Target, a c-type cytochrome from Neisseria: MPLTAEEEAKVKAGPSKASNKEDQIKLGKAVYNANCMACHGAEGKGVEGAFPPLANSDYLKADPKRGIHAILKGLSGKITVNGKEYNSVMPAVALNDEDTANVLTYILNSFNNGGGQIHAADVAKERGK

Starting antibody Fv: VH: QVQLVQSGGGVVQPGRSLKLSCLASGYLDSWSKMNWVKQRPGRGLEWIGRILFLYELTHYNQDFKDRFTISRDKSKNTLYLQMNSLRPEDTAVYYCARIFAYFLYDWGQGTLVTVSS VL: DIQMTQSPSTLSASVGDRVTITCKASENIYNVLSWYQQKPGKAPKLLIYGASRLQTGVPSRFSGSGSGTDFTLTISSLQPDDFATYYCGQLFGVSVTFGQGTKVEVK

The site spans the target's N-terminal helix around Glu7 and Lys10, the Pro15 loop, a helical stretch from Asp23 to Cys39, and loops bearing Phe51 and Pro91. Each chain is numbered sequentially. Antibody residues are marked heavy or light, and unmarked residues belong to the target.

The structures are modeled, so every effect on binding is a prediction. Each variant is compared with the template, the best design so far.

## Variant 1

Problem: What does heavy Phe100→Trp + light Thr56→Ser do to the starting design?

Solution: The variant ranks far lower, with no reliable binding pose. In the template, heavy Phe100 of CDR-H3 nestles among Leu3, Glu7, Lys10 and Val11, while light Thr56 hydrogen-bonds to Glu6. Serine keeps a hydroxyl, so the bulky tryptophan is the likelier culprit.

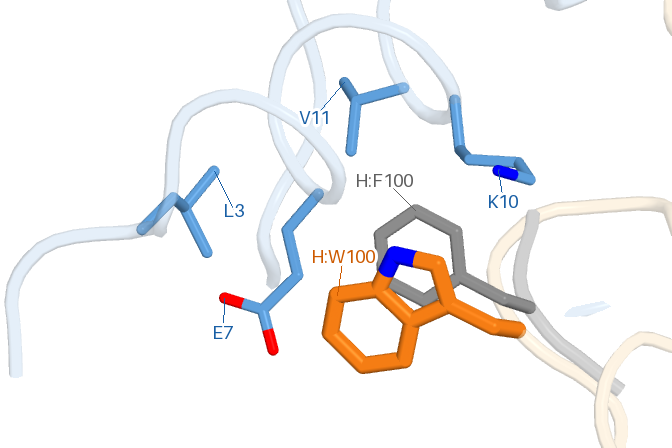
Heavy Phe100→Trp near Leu3, Glu7, Lys10 and Val11, with the old side chain gray, the new orange and the target blue. These views use one predicted model apiece and draw its polar contacts as dashes; some don't hold up in repeat predictions, and the text doesn't count them.

## Variant 2

Problem: How does heavy Ser30→Pro + light Val32→Phe fare?

Solution: It ranks higher and becomes the template. In CDR-L1, light Val32 reaches only Pro15, whereas phenylalanine also covers Leu27 and Ala30, plausibly burying more nonpolar surface. Heavy position 30 makes no lasting contact either way, though proline may stiffen CDR-H1. Heavy Trp31 loses its hydrogen bond to the Ala92 backbone.

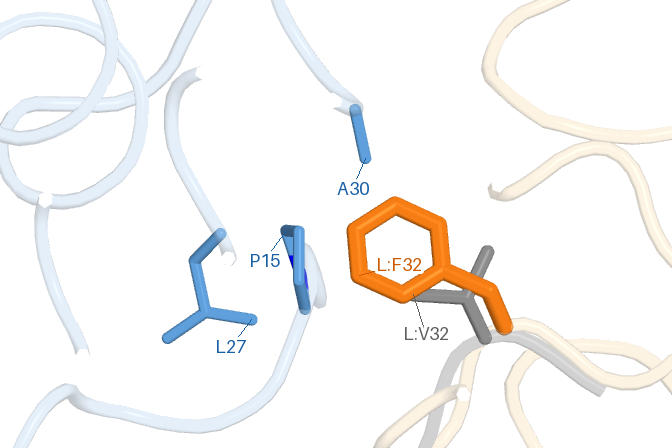
Light Val32→Phe beside Pro15, Leu27 and Ala30.

## Variant 3

Problem: What follows from heavy Tyr27→Phe + heavy Phe103→Ser + light Phe32→Tyr?

Solution: The design ranks far lower and cannot be placed with confidence. Serine removes the heavy Phe103 ring that lies against Lys10, and light Tyr32 may push a hydroxyl into the nonpolar Pro15 patch. Heavy position 27, beside Met1, loses only a hydroxyl. The effects cannot be separated.

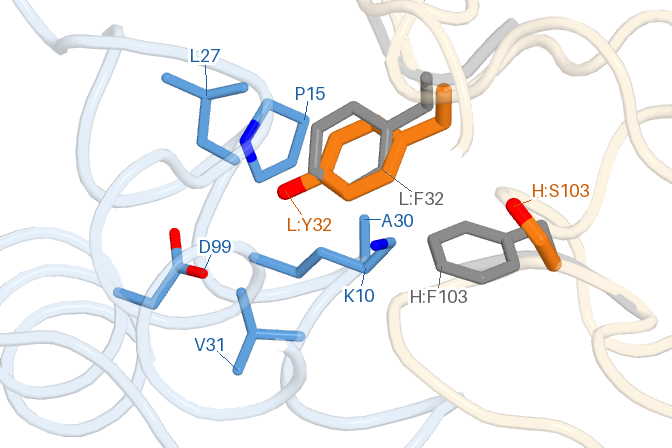
Light Phe32→Tyr and heavy Phe103→Ser, with Lys10, Pro15, Leu27 and Ala30.

## Variant 4

Problem: Where does heavy Tyr27→Phe + heavy Leu52→Trp land?

Solution: It ranks lower. Heavy Phe27 still touches Met1. In CDR-H2, heavy Trp52 extends leucine's contact with Ala38 to Ala34 and Asn35. The large ring may crowd this helix, or the missing tyrosine hydroxyl may matter; added contact does not guarantee a better design.

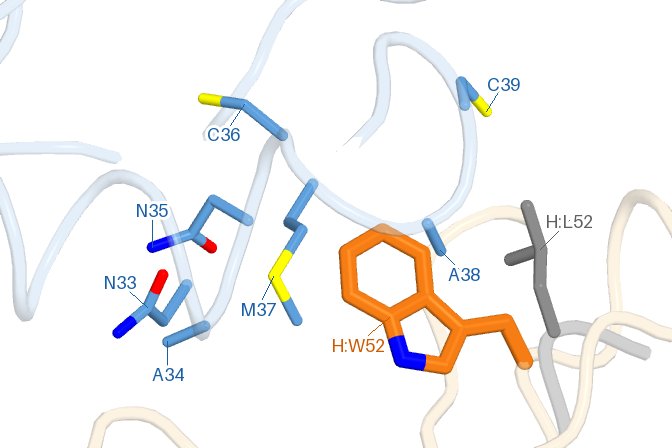
Heavy Leu52→Trp near Ala34, Asn35 and Ala38.

## Variant 5

Problem: What comes of heavy Ala101→Gln + heavy Phe103→Tyr in CDR-H3?

Solution: This pair ranks higher and is carried forward. Heavy Ala101 only grazes Ala34, but the longer, polar glutamine meets Val11 and hydrogen-bonds to the Ala94 backbone. Heavy Tyr103 gives up the Lys10 contact, while heavy Tyr105 settles against Glu6. Glutamine's reach is the likeliest source of the gain.

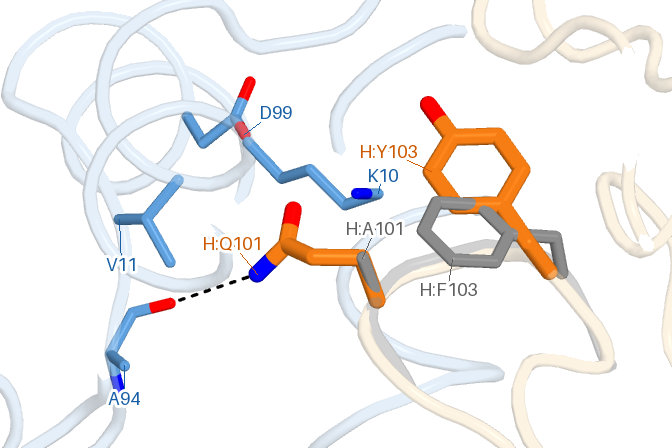
Heavy Ala101→Gln and heavy Phe103→Tyr, with Lys10, Val11 and Ala94.

## Variant 6

Problem: What is the effect of heavy Tyr55→Pro + light Gln55→His?

Solution: The result ranks far lower. Heavy Tyr55 in CDR-H2 rests on Phe51 and hydrogen-bonds to the Val89 backbone. Proline touches Cys39 and Phe51 but loses that bond and may distort the loop; heavy Leu57 also leaves Phe51. Light His55 keeps glutamine's bonds to Glu6 and Lys10, so suspicion falls on proline.

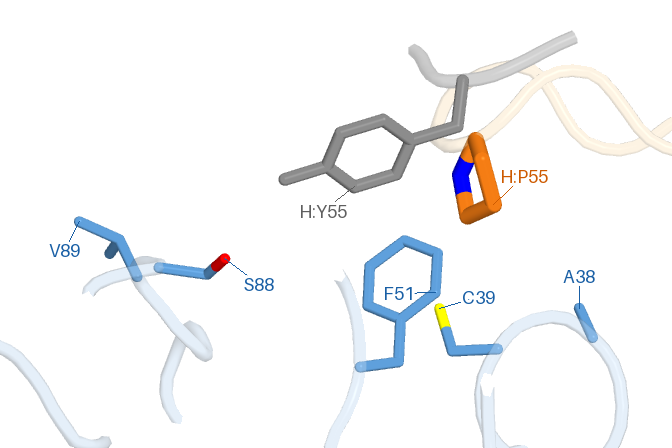
Heavy Tyr55→Pro near Cys39, Phe51 and Val89.

## Variant 7

Problem: And heavy Tyr55→Pro + light Tyr30→Phe?

Solution: This too ranks far lower. The Val89 bond disappears again, heavy Leu57 leaves Cys39 and Phe51, and heavy Gln101 loses its Ala94 bond. Light Phe30 stays against Asp23, Lys26 and Leu27 but lacks the hydroxyl that bonded to Asp23.

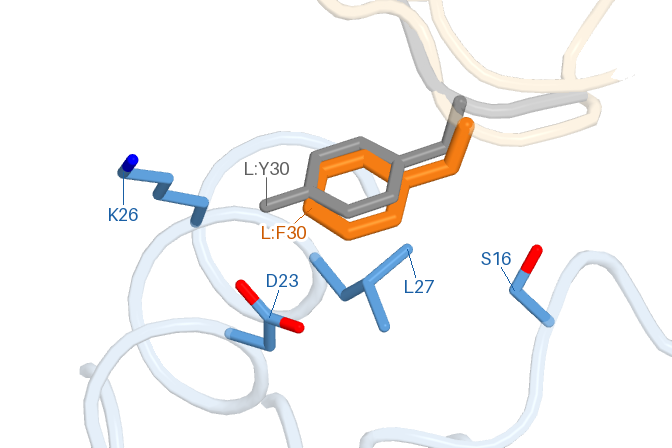
Light Tyr30→Phe beside Asp23, Lys26 and Leu27.

## Variant 8

Problem: How do heavy Tyr55→Pro + light Tyr30→Phe + light Gln55→His perform together?

Solution: The combination ranks far lower. The Val89 and Asp23 bonds are gone, light His55 bonds to Glu6 without Lys10, and heavy Leu57 again loses Cys39 and Phe51. Heavy Pro55 is common to variants 6 through 8, suggesting that it disrupts CDR-H2's fit.

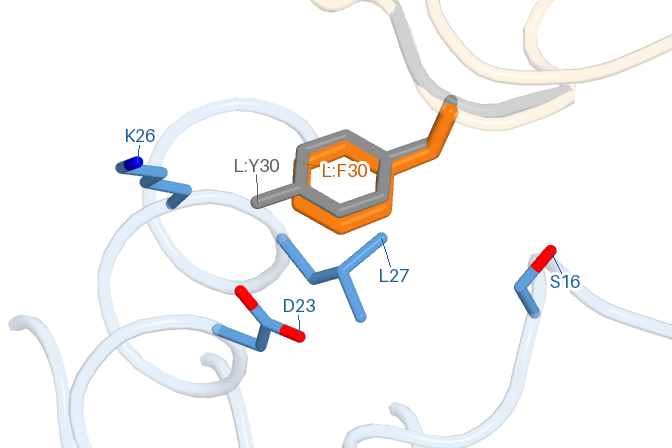
Light Tyr30→Phe with Ser16, Asp23, Lys26 and Leu27.

## Variant 9

Problem: What happens with heavy Pro30→Ser + light Tyr30→Phe?

Solution: The variant ranks lower. Light Phe30 again forgoes the Asp23 bond. Heavy Ser30 brushes Pro91 and heavy Trp31 regains its Ala92 bond, but heavy Gln101 loses Ala94, heavy Tyr102 loses Val31 and heavy Leu52 loses Ala38. Proline may therefore help position the heavy loops, although it is not tested alone.

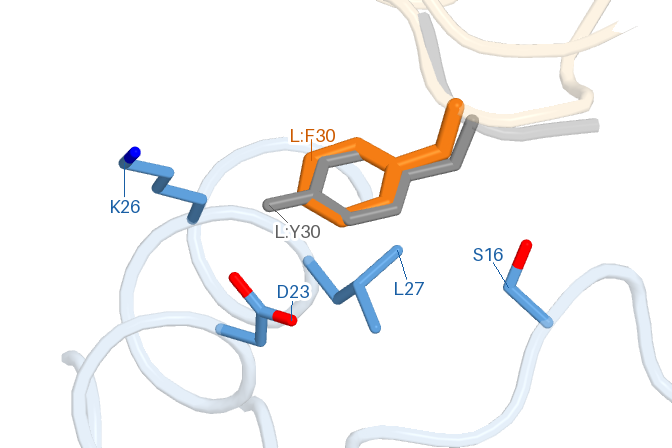
Light Tyr30→Phe facing Asp23, Lys26 and Leu27.

## Variant 10

Problem: How does CDR-L1 respond to light Tyr30→Leu + light Phe32→Leu?

Solution: The design ranks far lower. Light Leu30 touches Pro15, Lys26 and Leu27 but abandons Asp23, while light Leu32 keeps Pro15 and loses Leu27 and Ala30. Leucine is hydrophobic, but apparently cannot cover this surface as the broad rings do.

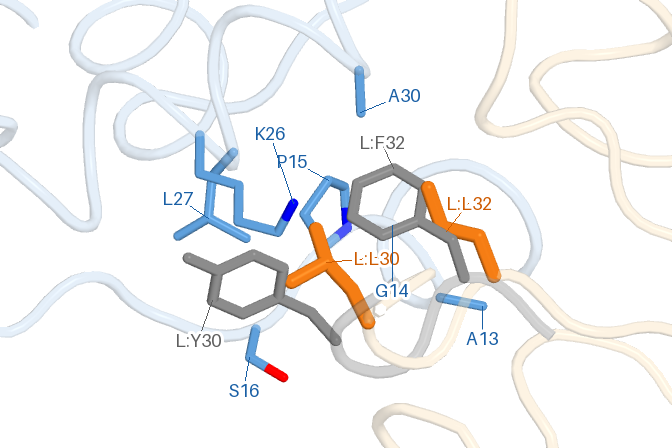
Light Tyr30→Leu and light Phe32→Leu, with Pro15, Lys26, Leu27 and Ala30.

## Variant 11

Problem: What about heavy Tyr27→Phe + light Tyr30→His?

Solution: It ranks lower. Heavy Phe27 adds Pro2 and Leu3 to its Met1 contact, but light His30 retains only Leu27, losing Asp23 and Lys26. The smaller, more polar ring probably covers that helix poorly.

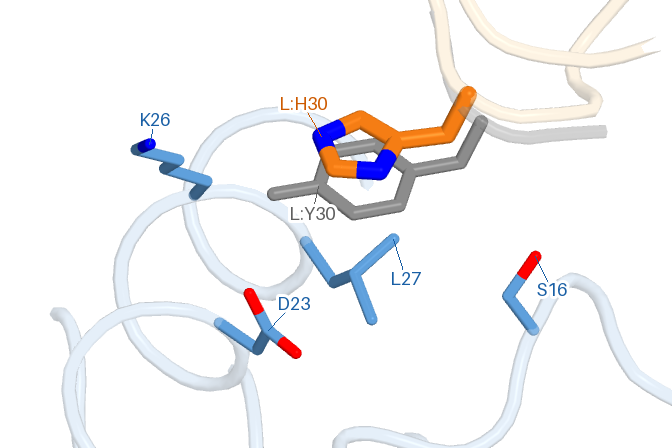
Light Tyr30→His near Asp23, Lys26 and Leu27.

## Variant 12

Problem: Where does heavy Tyr55→Phe + light Phe32→Leu stand?

Solution: This pair ranks lower. Heavy Phe55 lies against Cys39 and Phe51 but has no hydroxyl for the Val89 backbone. Light Leu32 again reaches only Pro15. Either loss could be responsible.

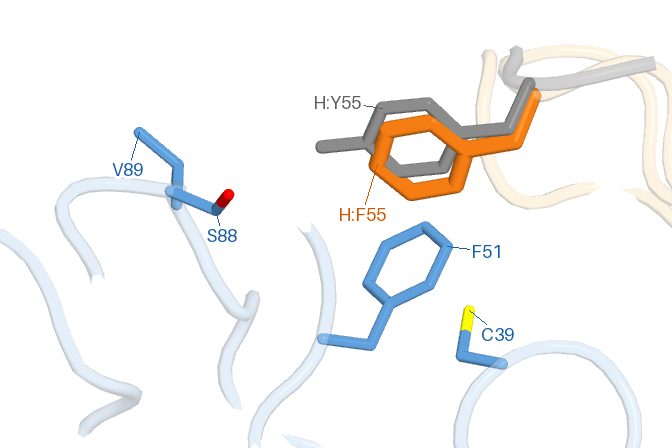
Heavy Tyr55→Phe near Cys39, Phe51 and Val89.

## Variant 13

Problem: What results from light Phe32→Leu + light Arg53→Gly + light Val94→Ser?

Solution: The design ranks lower. Light Leu32 misses Leu27 and Ala30, light Gly53 in CDR-L2 loses arginine's contact with Ala13, and light Ser94 in CDR-L3 only skims Asn33 and Met37, where valine sat against Met37. Each side chain shrinks, probably leaving the interface less filled.

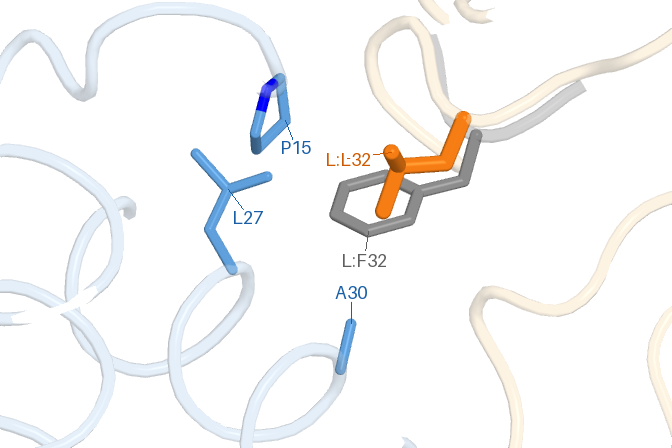
Light Phe32→Leu beside Pro15, Leu27 and Ala30.

## Variant 14

Problem: How does heavy Trp31→Glu + heavy Phe100→Ser compare?

Solution: It ranks far lower, and no dependable pose emerges. Glutamate puts a charge where heavy Trp31 covers nonpolar Val89 and Pro91, and serine is likely too small to replace heavy Phe100 between Leu3 and Val11. Either could unseat the antibody.

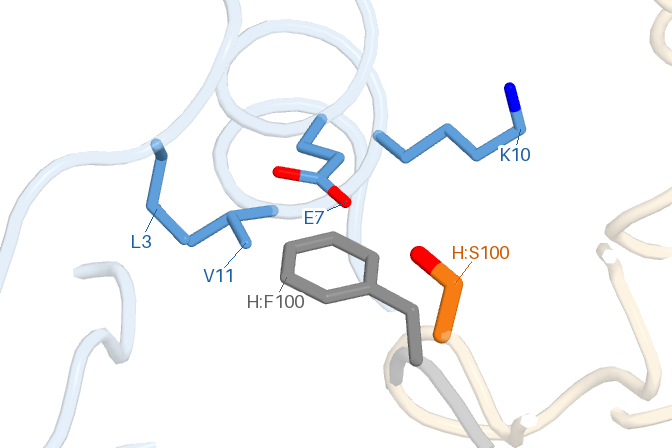
Heavy Phe100→Ser among Leu3, Glu7, Lys10 and Val11.

## Variant 15

Problem: What does light Tyr30→Phe + light Asn31→Lys + light Ser95→Pro bring?

Solution: The variant ranks higher and becomes the template. Light Phe30 keeps its packing without the Asp23 bond. Light Lys31 stays on Pro15, and its backbone bonds to Ser16 in place of asparagine's bonds. Light Pro95 makes no stable contact but may shape CDR-L3, where light Val94 shifts from Met37 to Asn33. New hydrogen bonds join heavy Arg50 to the Asn33 backbone and heavy Tyr102 to Asp99. No single mutation can be credited, but the Asp23 bond appears dispensable here.

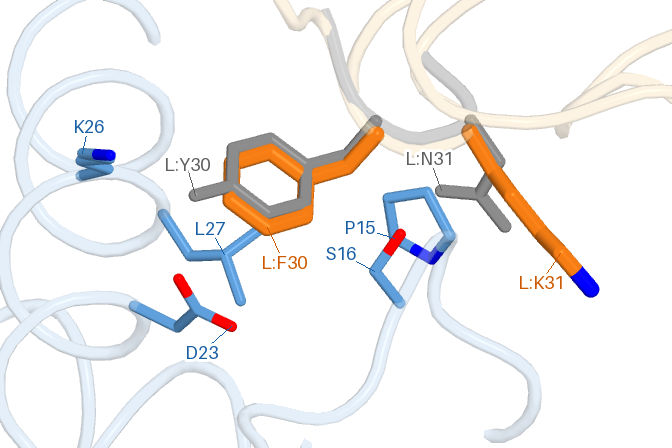
Light Tyr30→Phe and light Asn31→Lys, with Pro15, Ser16, Asp23, Lys26 and Leu27.

## What the target wants

The best design combines variants 2, 5 and 15. It ranks far higher than the start, and its interface is predicted with confidence.

Final sequence: VH: QVQLVQSGGGVVQPGRSLKLSCLASGYLDPWSKMNWVKQRPGRGLEWIGRILFLYELTHYNQDFKDRFTISRDKSKNTLYLQMNSLRPEDTAVYYCARIFQYYLYDWGQGTLVTVSS VL: DIQMTQSPSTLSASVGDRVTITCKASENIFKFLSWYQQKPGKAPKLLIYGASRLQTGVPSRFSGSGSGTDFTLTISSLQPDDFATYYCGQLFGVPVTFGQGTKVEVK

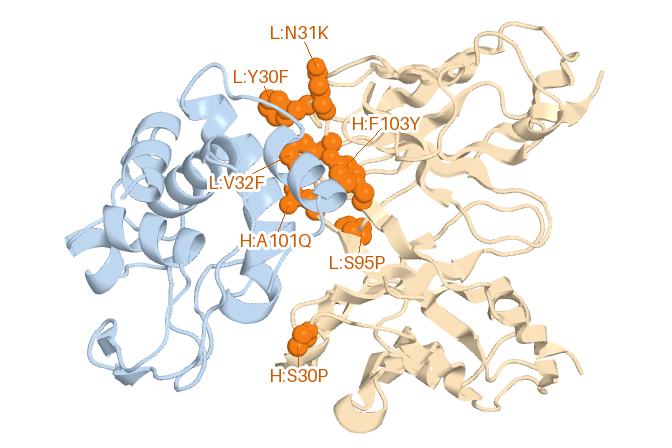
The final complex, target pale blue and antibody pale orange, with side chains that differ from the start as orange spheres.

The predictions favor aromatic rings on the target's nonpolar patches: heavy Phe100 between Leu3 and Val11, heavy Trp31 on Pro91, heavy Tyr55 on Phe51, light Phe32 across Pro15, Leu27 and Ala30, and phenylalanine or tyrosine at light 30.

Polar side chains complete the modeled interface. Heavy Gln101 reaches the Ala94 backbone, heavy Tyr102 bonds to Asp99, heavy Arg98 forms a salt bridge with Glu7, and light Gln55 bonds to Glu6 and Lys10. Prolines at heavy 30 and light 95 may help indirectly.

Since mutations always come in combination, the cautions are inferences. The predictions disfavor proline at heavy 55, resizing heavy Phe100, tryptophan at heavy 52, and smaller side chains in place of the rings at light 30 and 32.